Binder edits against the glycine cleavage system H protein of Streptomyces

Target sequence: MVPSDLKYTKEHTWMREGGPEFRIGITEYGQEQLGDVVFVELPEVGRHVMAGEAVSVVESPSGQVRVQTPRSGVVTAVNSDLDNQPEWVNGDPYGEGWLFCIRPDRGAPAYGLIDAATYEELFG

Starting binder, an 87-residue miniprotein: MTPEEKKERYIRILANLVDRAVKKSDLSEEQKREFYRLRDQVVAKLQARPEVTREEAMGNILVFHLGIMEPEAREAAIEELEAFLAR

Predicted structure:
Amino acid sequence: MVPSDLKYTKEHTWMREGGPEFRIGITEYGQEQLGDVVFVELPEVGRHVMAGEAVSVVESPSGQVRVQTPRSGVVTAVNSDLDNQPEWVNGDPYGEGWLFCIRPDRGAPAYGLIDAATYEELFG
Amino acid sequence: MTPEEKKERYIRILANLVDRAVKKSDLSEEQKREFYRLRDQVVAKLQARPEVTREEAMGNILVFHLGIMEPEAREAAIEELEAFLAR
Repeated sequence: MVPSDLKYTKEHTWMREGGPEFRIGITEYGQEQLGDVVFVELPEVGRHVMAGEAVSVVESPSGQVRVQTPRSGVVTAVNSDLDNQPEWVNGDPYGEGWLFCIRPDRGAPAYGLIDAATYEELFG
Repeated sequence: MTPEEKKERYIRILANLVDRAVKKSDLSEEQKREFYRLRDQVVAKLQARPEVTREEAMGNILVFHLGIMEPEAREAAIEELEAFLAR
């Protein structure tokens, strides 16, 4: 299922807009391709990140995904529950499996964002 | 995070990975019991250590995952887990 209210990248990152802070995670398709998540590396809160920069790493026995931020901004929150419950990325990728939040820089362009319909057409 | 907190985290992740893999595997009931027994033994061995590194945890995770999910790797994975336990 591809939630209609999110933006996506071709690298299987989702971003939830709709407030001063944007939430970021990996998609259902992305976690299926990666497999059983065992470790998640989260960014430091307060770090400024650039659009397209790898900010988080999600690791399984089969490999890893370097999660790029679609927007530049400051990291405002991380999902520290993933330190002990990394499998939430597999079980609830759009909910409890979120990775980090950013406060986006004003006026900065998005990097690689596509809408849900386009994402679903490519990978659904 | 203290060394003890890291150890508890890595052991929890390992145990959870084994459980998740066994539940979705094509293993027989006898094979499932064998992997659960190995999980418990590896967990106990790691619990007895003052520290567990991420590399040690990932190494055991990989061996379990291969043995559970890949029939062709299963015998070798079990032998490696038993060798780890014997050290």

All structures and outcomes described here are predictions from a structural model, plausible but not verified by measurement.

Trial 1. In the I13N variant, the bond with the target is predicted to be stronger than in the starting design. I13, in the binder's first helix, rests against target residues V38, F39 and P86. Asparagine still touches P86 and adds hydrogen bonds to the target backbone at V38 and D83. Its short amide probably satisfies main-chain groups that isoleucine can only cover. This variant becomes the baseline, the best design so far.

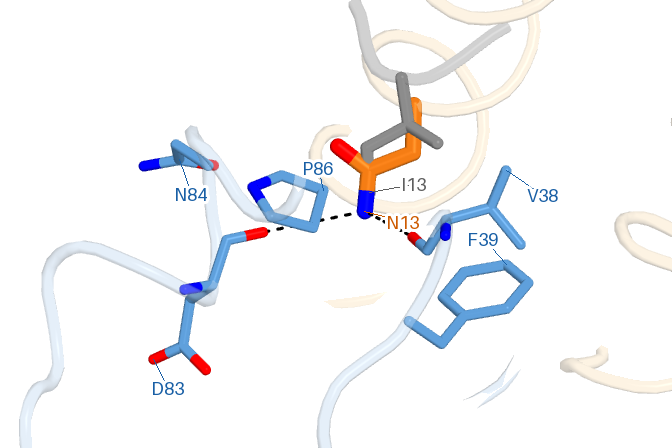
I13N near target V38, F39, D83, N84 and P86, with the old side chain gray, the new one orange and target residues blue. These views use one predicted model apiece and draw its polar contacts as dashes; only those that persist from model to model count as bonds in the text.

Trial 2. For binding to the target, the pairing of L17Y and L62R is predicted to be beneficial. In the first helix, L17 meets the target's V38, whereas the broader tyrosine spans D36, V38 and P61. In the third helix, arginine trades leucine's contact with target P61 for a salt bridge to target E59. Wider coverage and charge pairing could both help, but their shares cannot be separated. Both edits join the baseline.

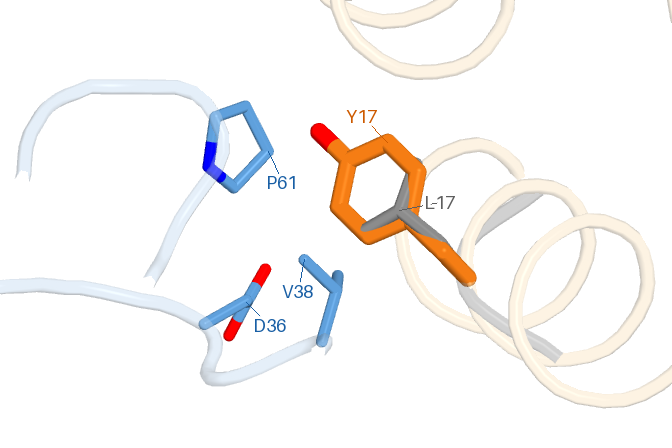
L17Y beside target D36, V38 and P61.

Trial 3. Relative to the baseline, N13W seems, in the model, to strongly disfavor complex formation. Tryptophan lies against the target's V38, F39 and D83 and keeps the hydrogen bond to the D83 backbone, but loses the one to V38. The binder's R9 also loses a hydrogen bond to the backbone of target V40. The indole is probably too bulky for a site that suits asparagine, so N13 stays.

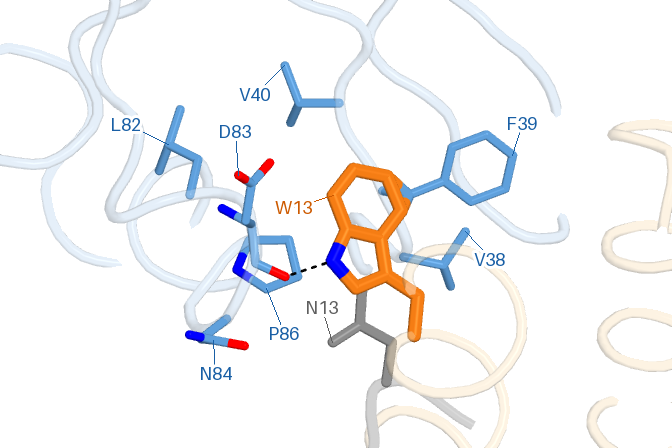
N13W among target V38, F39, V40, L82, D83, N84 and P86.

Trial 4. Should N13L and Y17E be made together, predicted recognition of the target deteriorates sharply. Leucine touches the target's F39 and P86, but its hydrocarbon side chain cannot form either of asparagine's hydrogen bonds. Glutamate reaches the same target residues as Y17 while placing a negative charge near the acidic D36. Lost hydrogen bonding, repulsion or both may be responsible, and neither edit is kept.

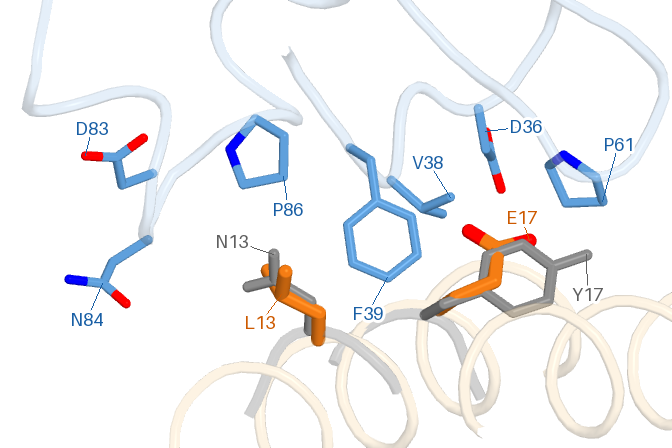
N13L and Y17E with target D36, V38, F39, P61, D83, N84 and P86.

Trial 5. R20W is expected to weaken the complex greatly. R20, in the first helix, lies along the target's E87, while tryptophan settles against D36 instead. The binder's R12 also loses contact with target N84. With acidic residues on both sides, this position plausibly suits a flexible, positive side chain better than a neutral ring. The baseline retains R20.

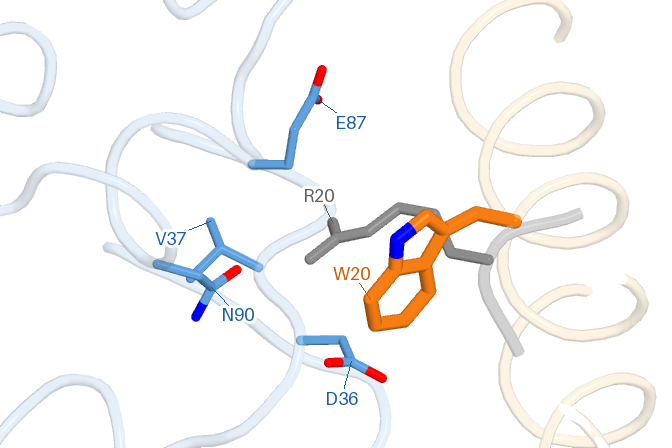
R20W near target D36, V37, E87 and N90.

Trial 6. In the I61A variant, the modelled bond with the target is stronger than in the baseline. The binder's I61, in the third helix, presses against the target's V38, F39 and P61, whereas alanine only grazes V38 and P61. New contacts appear elsewhere: binder A57 meets target F39, M58 reaches S60, and R20 forms a salt bridge with E87, although R12 loses touch with N84. Removing bulk may let the neighboring residues seat more closely. A61 is carried forward.

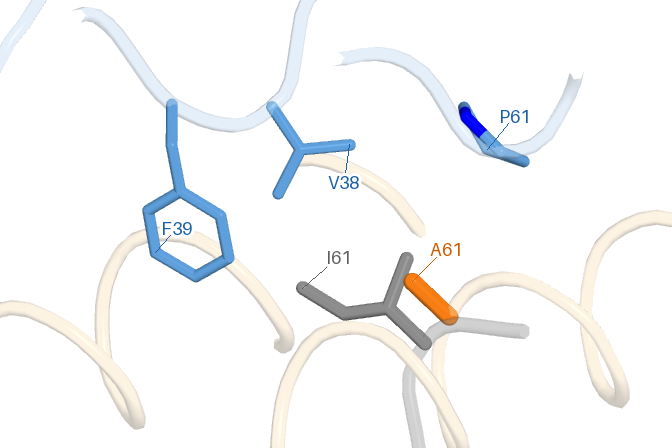
I61A facing target V38, F39 and P61.

Trial 7. For predicted binding, R9K is essentially neutral. Lysine, in the first helix, preserves both arginine's contact and its salt bridge with the target's D83, as befits another long, positive side chain. The binder's N13 loses its hydrogen bond to the backbone of target V38, with no evident net cost. The baseline keeps R9.

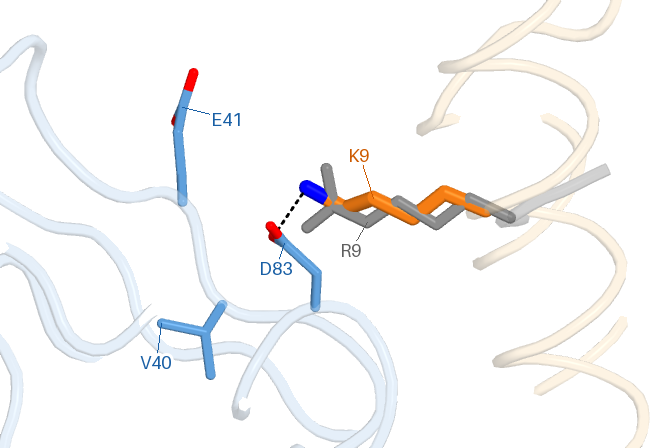
R9K near target V40, E41 and D83.

Trial 8. Relative to the baseline, L14V with Y17F seems to leave modelled complex formation largely unaffected. L14, in the first helix, has no consistent contact with the target, and valine merely brushes F39. Phenylalanine covers the target's D36, V38 and P61 just as tyrosine does. Unless the two edits offset each other, this suggests that the hydroxyl of Y17 is dispensable. Neither is adopted.

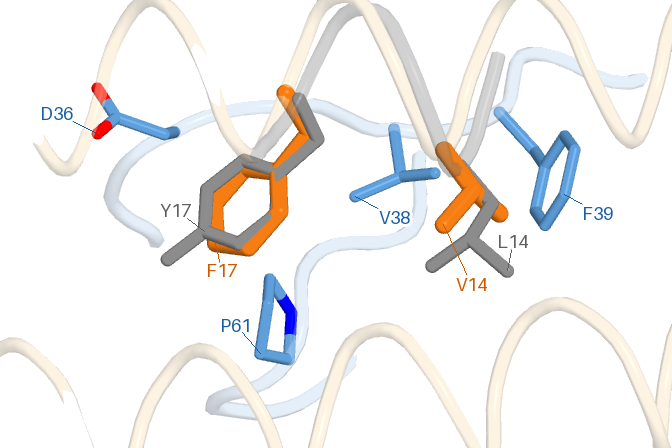
Y17F and L14V with target D36, V38, F39 and P61.

Trial 9. Should Q41R be made, recognition of the target is expected to continue much as before. This binder position lies in the second helix, where neither glutamine nor arginine makes lasting contact with the target. An added positive charge apparently offers little without a partner in reach, and the baseline stands.

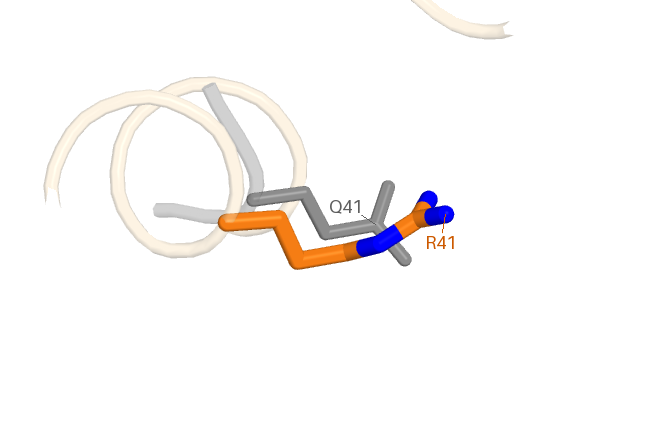
Q41R, with no target residue close enough to be drawn.

Trial 10. Together, Y17N and M58Q are expected to weaken the complex severely. In the baseline, Y17 covers the target's D36, V38 and P61, while M58, in the third helix, lies across V38, F39, E59 and S60. The variant cannot be placed reliably on the target, so its contacts are unknown. Putting polar amides at two sites over a partly nonpolar surface is a likely cause, though neither edit can be blamed individually. Both are discarded.

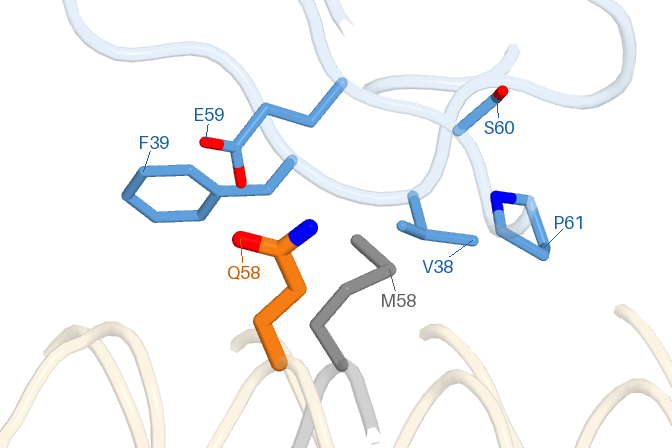
M58Q beside target V38, F39, E59, S60 and P61.

Trial 11. In the N13H variant, the predicted bond with the target is much weaker than in the baseline. Histidine preserves the hydrogen bonds to the target backbone at V38 and D83 and still touches F39. It gives up P86 to lean against D83, with which the binder's R9 loses close contact. These shifts do not readily explain so large a loss, but they suggest that the hydrogen bonds alone are insufficient and that size matters too. N13 remains.

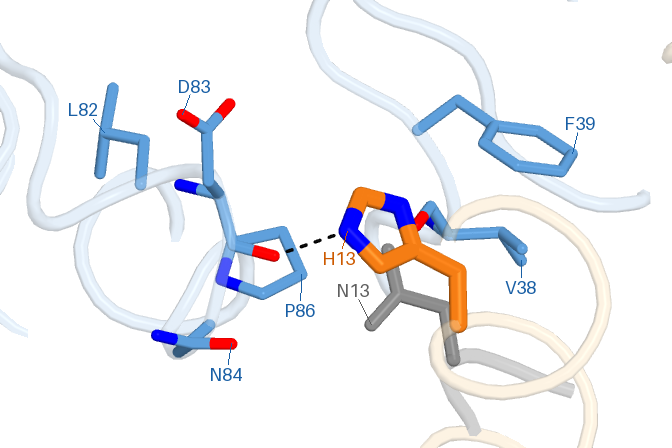
N13H among target V38, F39, V40, L82, D83, N84 and P86.

Trial 12. For binding to the target, Y17I is predicted to be highly detrimental. No trustworthy arrangement of the complex emerges, so there are no new contacts to compare. Isoleucine is nonpolar, but it is shorter than tyrosine and branches near the backbone, and it probably cannot reproduce the ring's spread over target D36, V38 and P61. The edit is dropped.

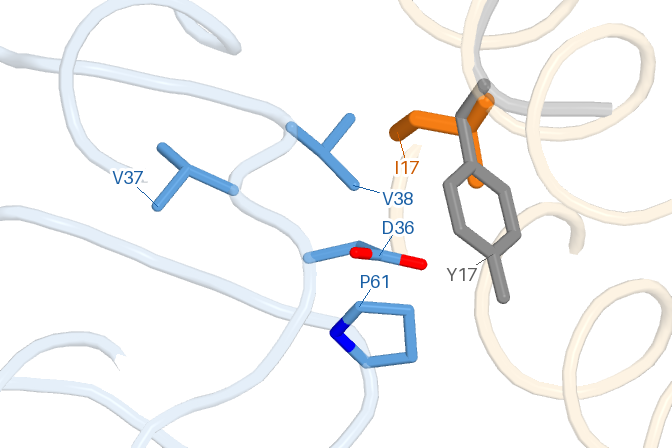
Y17I, overlaid on the earlier design's pose, with target D36, V37, V38 and P61.

Trial 13. Relative to the baseline, Y17R seems to strongly disfavor complex formation in the model. Again the binder's placement is too uncertain for contacts to be read. Arginine could in principle pair with the target's D36, but a flexible, charged chain is presumably a poor substitute for a flat ring over V38 and P61. Y17 stays.

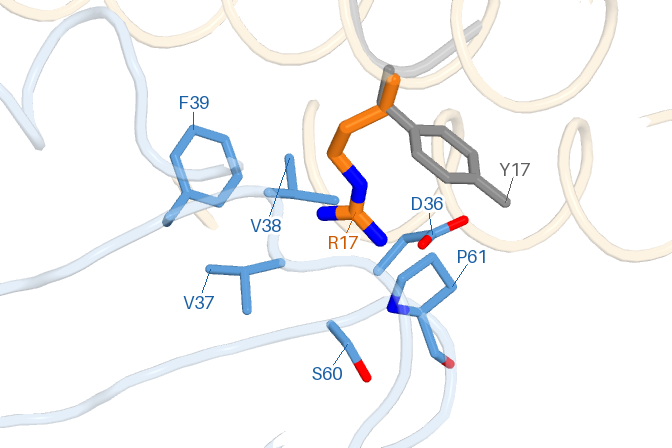
Y17R, overlaid on the earlier design's pose, with target D36, V37, V38, F39, S60 and P61.

Trial 14. Should A61S be made, predicted recognition of the target deteriorates. Serine, like alanine, only skims the target's V38 and P61, so the contacts do not account for the difference. Its hydroxyl may lack a partner beside these nonpolar residues, and serine also favors a helix less than alanine does. The baseline keeps A61.

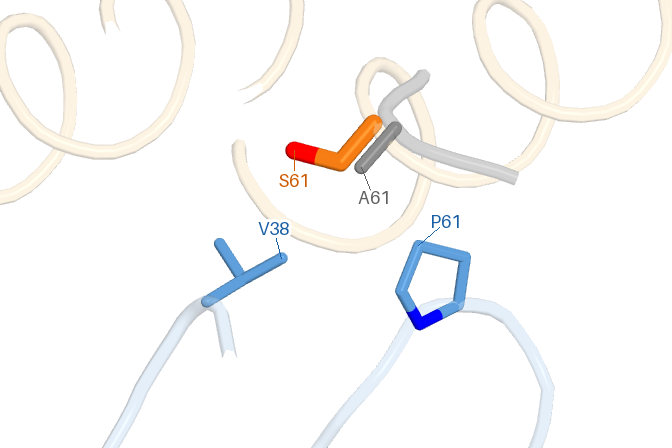
A61S facing target V38 and P61.

Trial 15. N13Q is expected to weaken the complex substantially. Glutamine retains the contact with target F39 and the hydrogen bond to the D83 backbone, but loses both the bond to V38 and the contact with P86. It carries the same amide on a chain one methylene longer, which points to a need for asparagine's short reach. The edit is not kept.

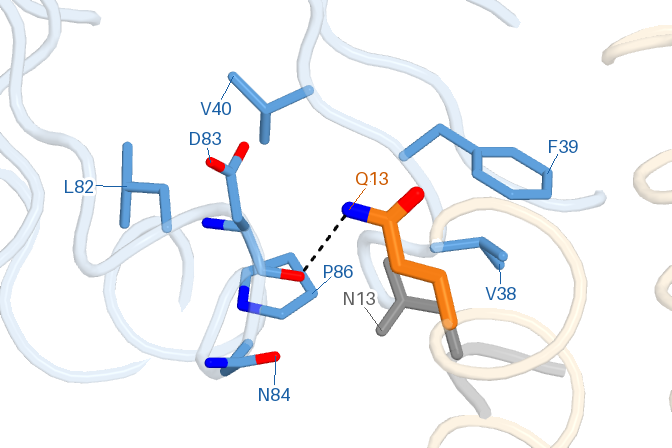
N13Q among target V38, F39, V40, L82, D83, N84 and P86.

Trial 16. In the R9L variant, the modelled bond with the target is about as strong as in the baseline. Leucine gives up the salt bridge to the target's D83 but still rests against that residue and also touches N84. Either the charge pair contributes little or the added contact makes up for it. R9 is retained.

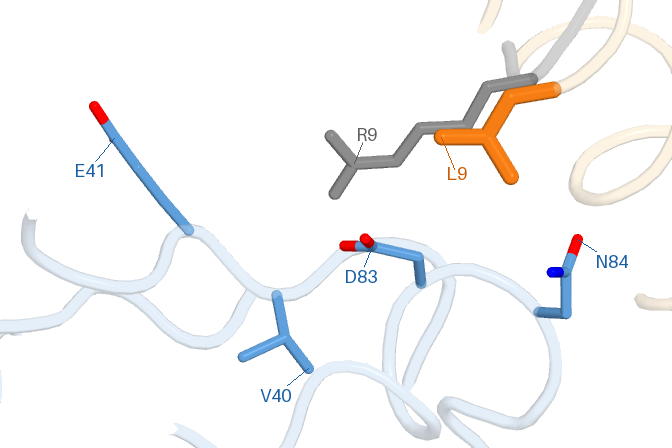
R9L near target V40, E41, D83 and N84.

Trial 17. For predicted binding, R9W combined with M58L is detrimental. Tryptophan replaces the salt bridge to target D83 with a hydrogen bond to its backbone and leans against F39. Leucine keeps methionine's contacts with target V38, F39 and E59 but falls short of S60. The binder's N13 also loses its hydrogen bond to V38, although that loss is tolerated with R9K. The cost could come from tryptophan's bulk or leucine's shorter reach, and neither edit is adopted.

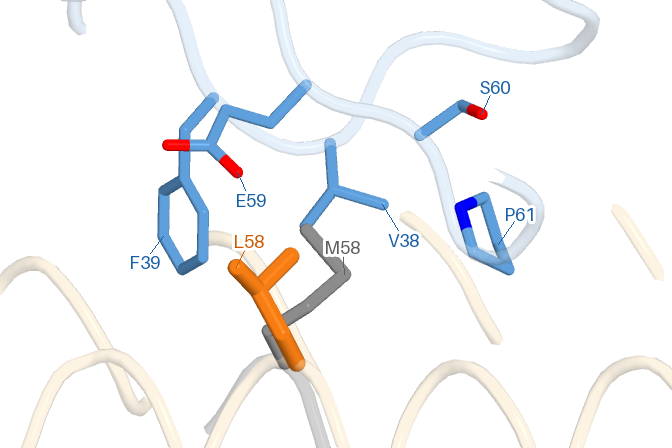
M58L beside target V38, F39, E59, S60 and P61.

Trial 18. Relative to the baseline, Y10F with A61E seems to disfavor modelled complex formation markedly. Phenylalanine, in the first helix, maintains tyrosine's contact with the target's F39. Glutamate presses against target V38, which alanine scarcely reaches. The binder's N13 and A57 both lose F39, and M58 loses V38, although R9 gains F39. A larger, charged residue wedging the surfaces apart would fit the other results at binder position 61, but a contribution from Y10F cannot be excluded. Both edits are discarded.

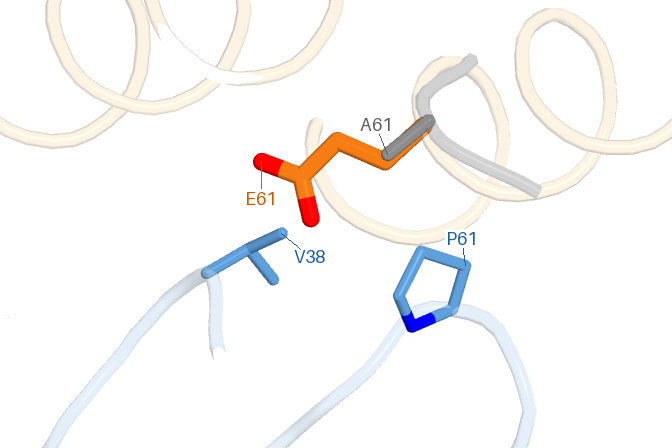
A61E facing target V38 and P61.

The best design overall is that of trial 6, which carries I13N, L17Y, I61A and L62R. It is predicted to bind far better than the starting design, and its interface is modelled with confidence.

Final sequence: MTPEEKKERYIRNLANYVDRAVKKSDLSEEQKREFYRLRDQVVAKLQARPEVTREEAMGNARVFHLGIMEPEAREAAIEELEAFLAR

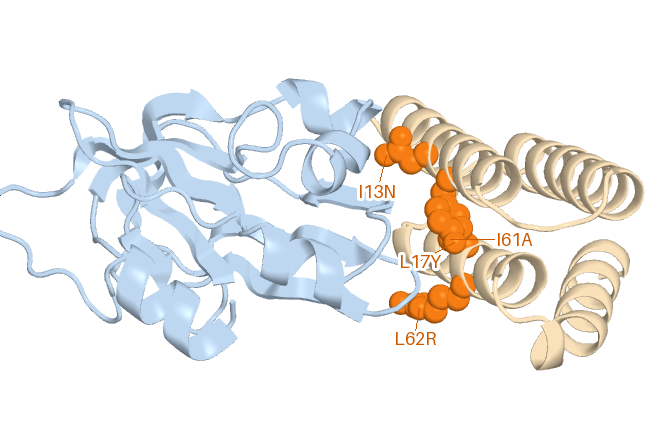
The whole final complex, with the target pale blue, the binder pale orange and the side chains that differ from the start shown as orange spheres.

The predictions favor a binder whose first and third helices cover the target's nonpolar V38, F39 and P61 with closely fitted side chains. Binder position 13 calls for asparagine, short enough to fit while hydrogen bonding to the target backbone at V38 and D83. Position 17 favors an aromatic ring, tyrosine or apparently phenylalanine, and position 61 favors a small, nonpolar alanine. M58 spans the target's V38, F39, E59 and S60 and is worth keeping, though it is changed only alongside other edits.

Around this core, the predictions favor arginine at binder position 20, facing target E87. The binder's K24 pairs with target D36 and its R54 with E41 and E59, although neither is tested, and the contribution of R62 is never isolated. Position 9 accepts arginine, lysine or leucine, and position 41 appears to matter little. The models argue against larger or purely nonpolar residues at 13, loss of the ring at 17, tryptophan at 20, and bulk or polarity at 61.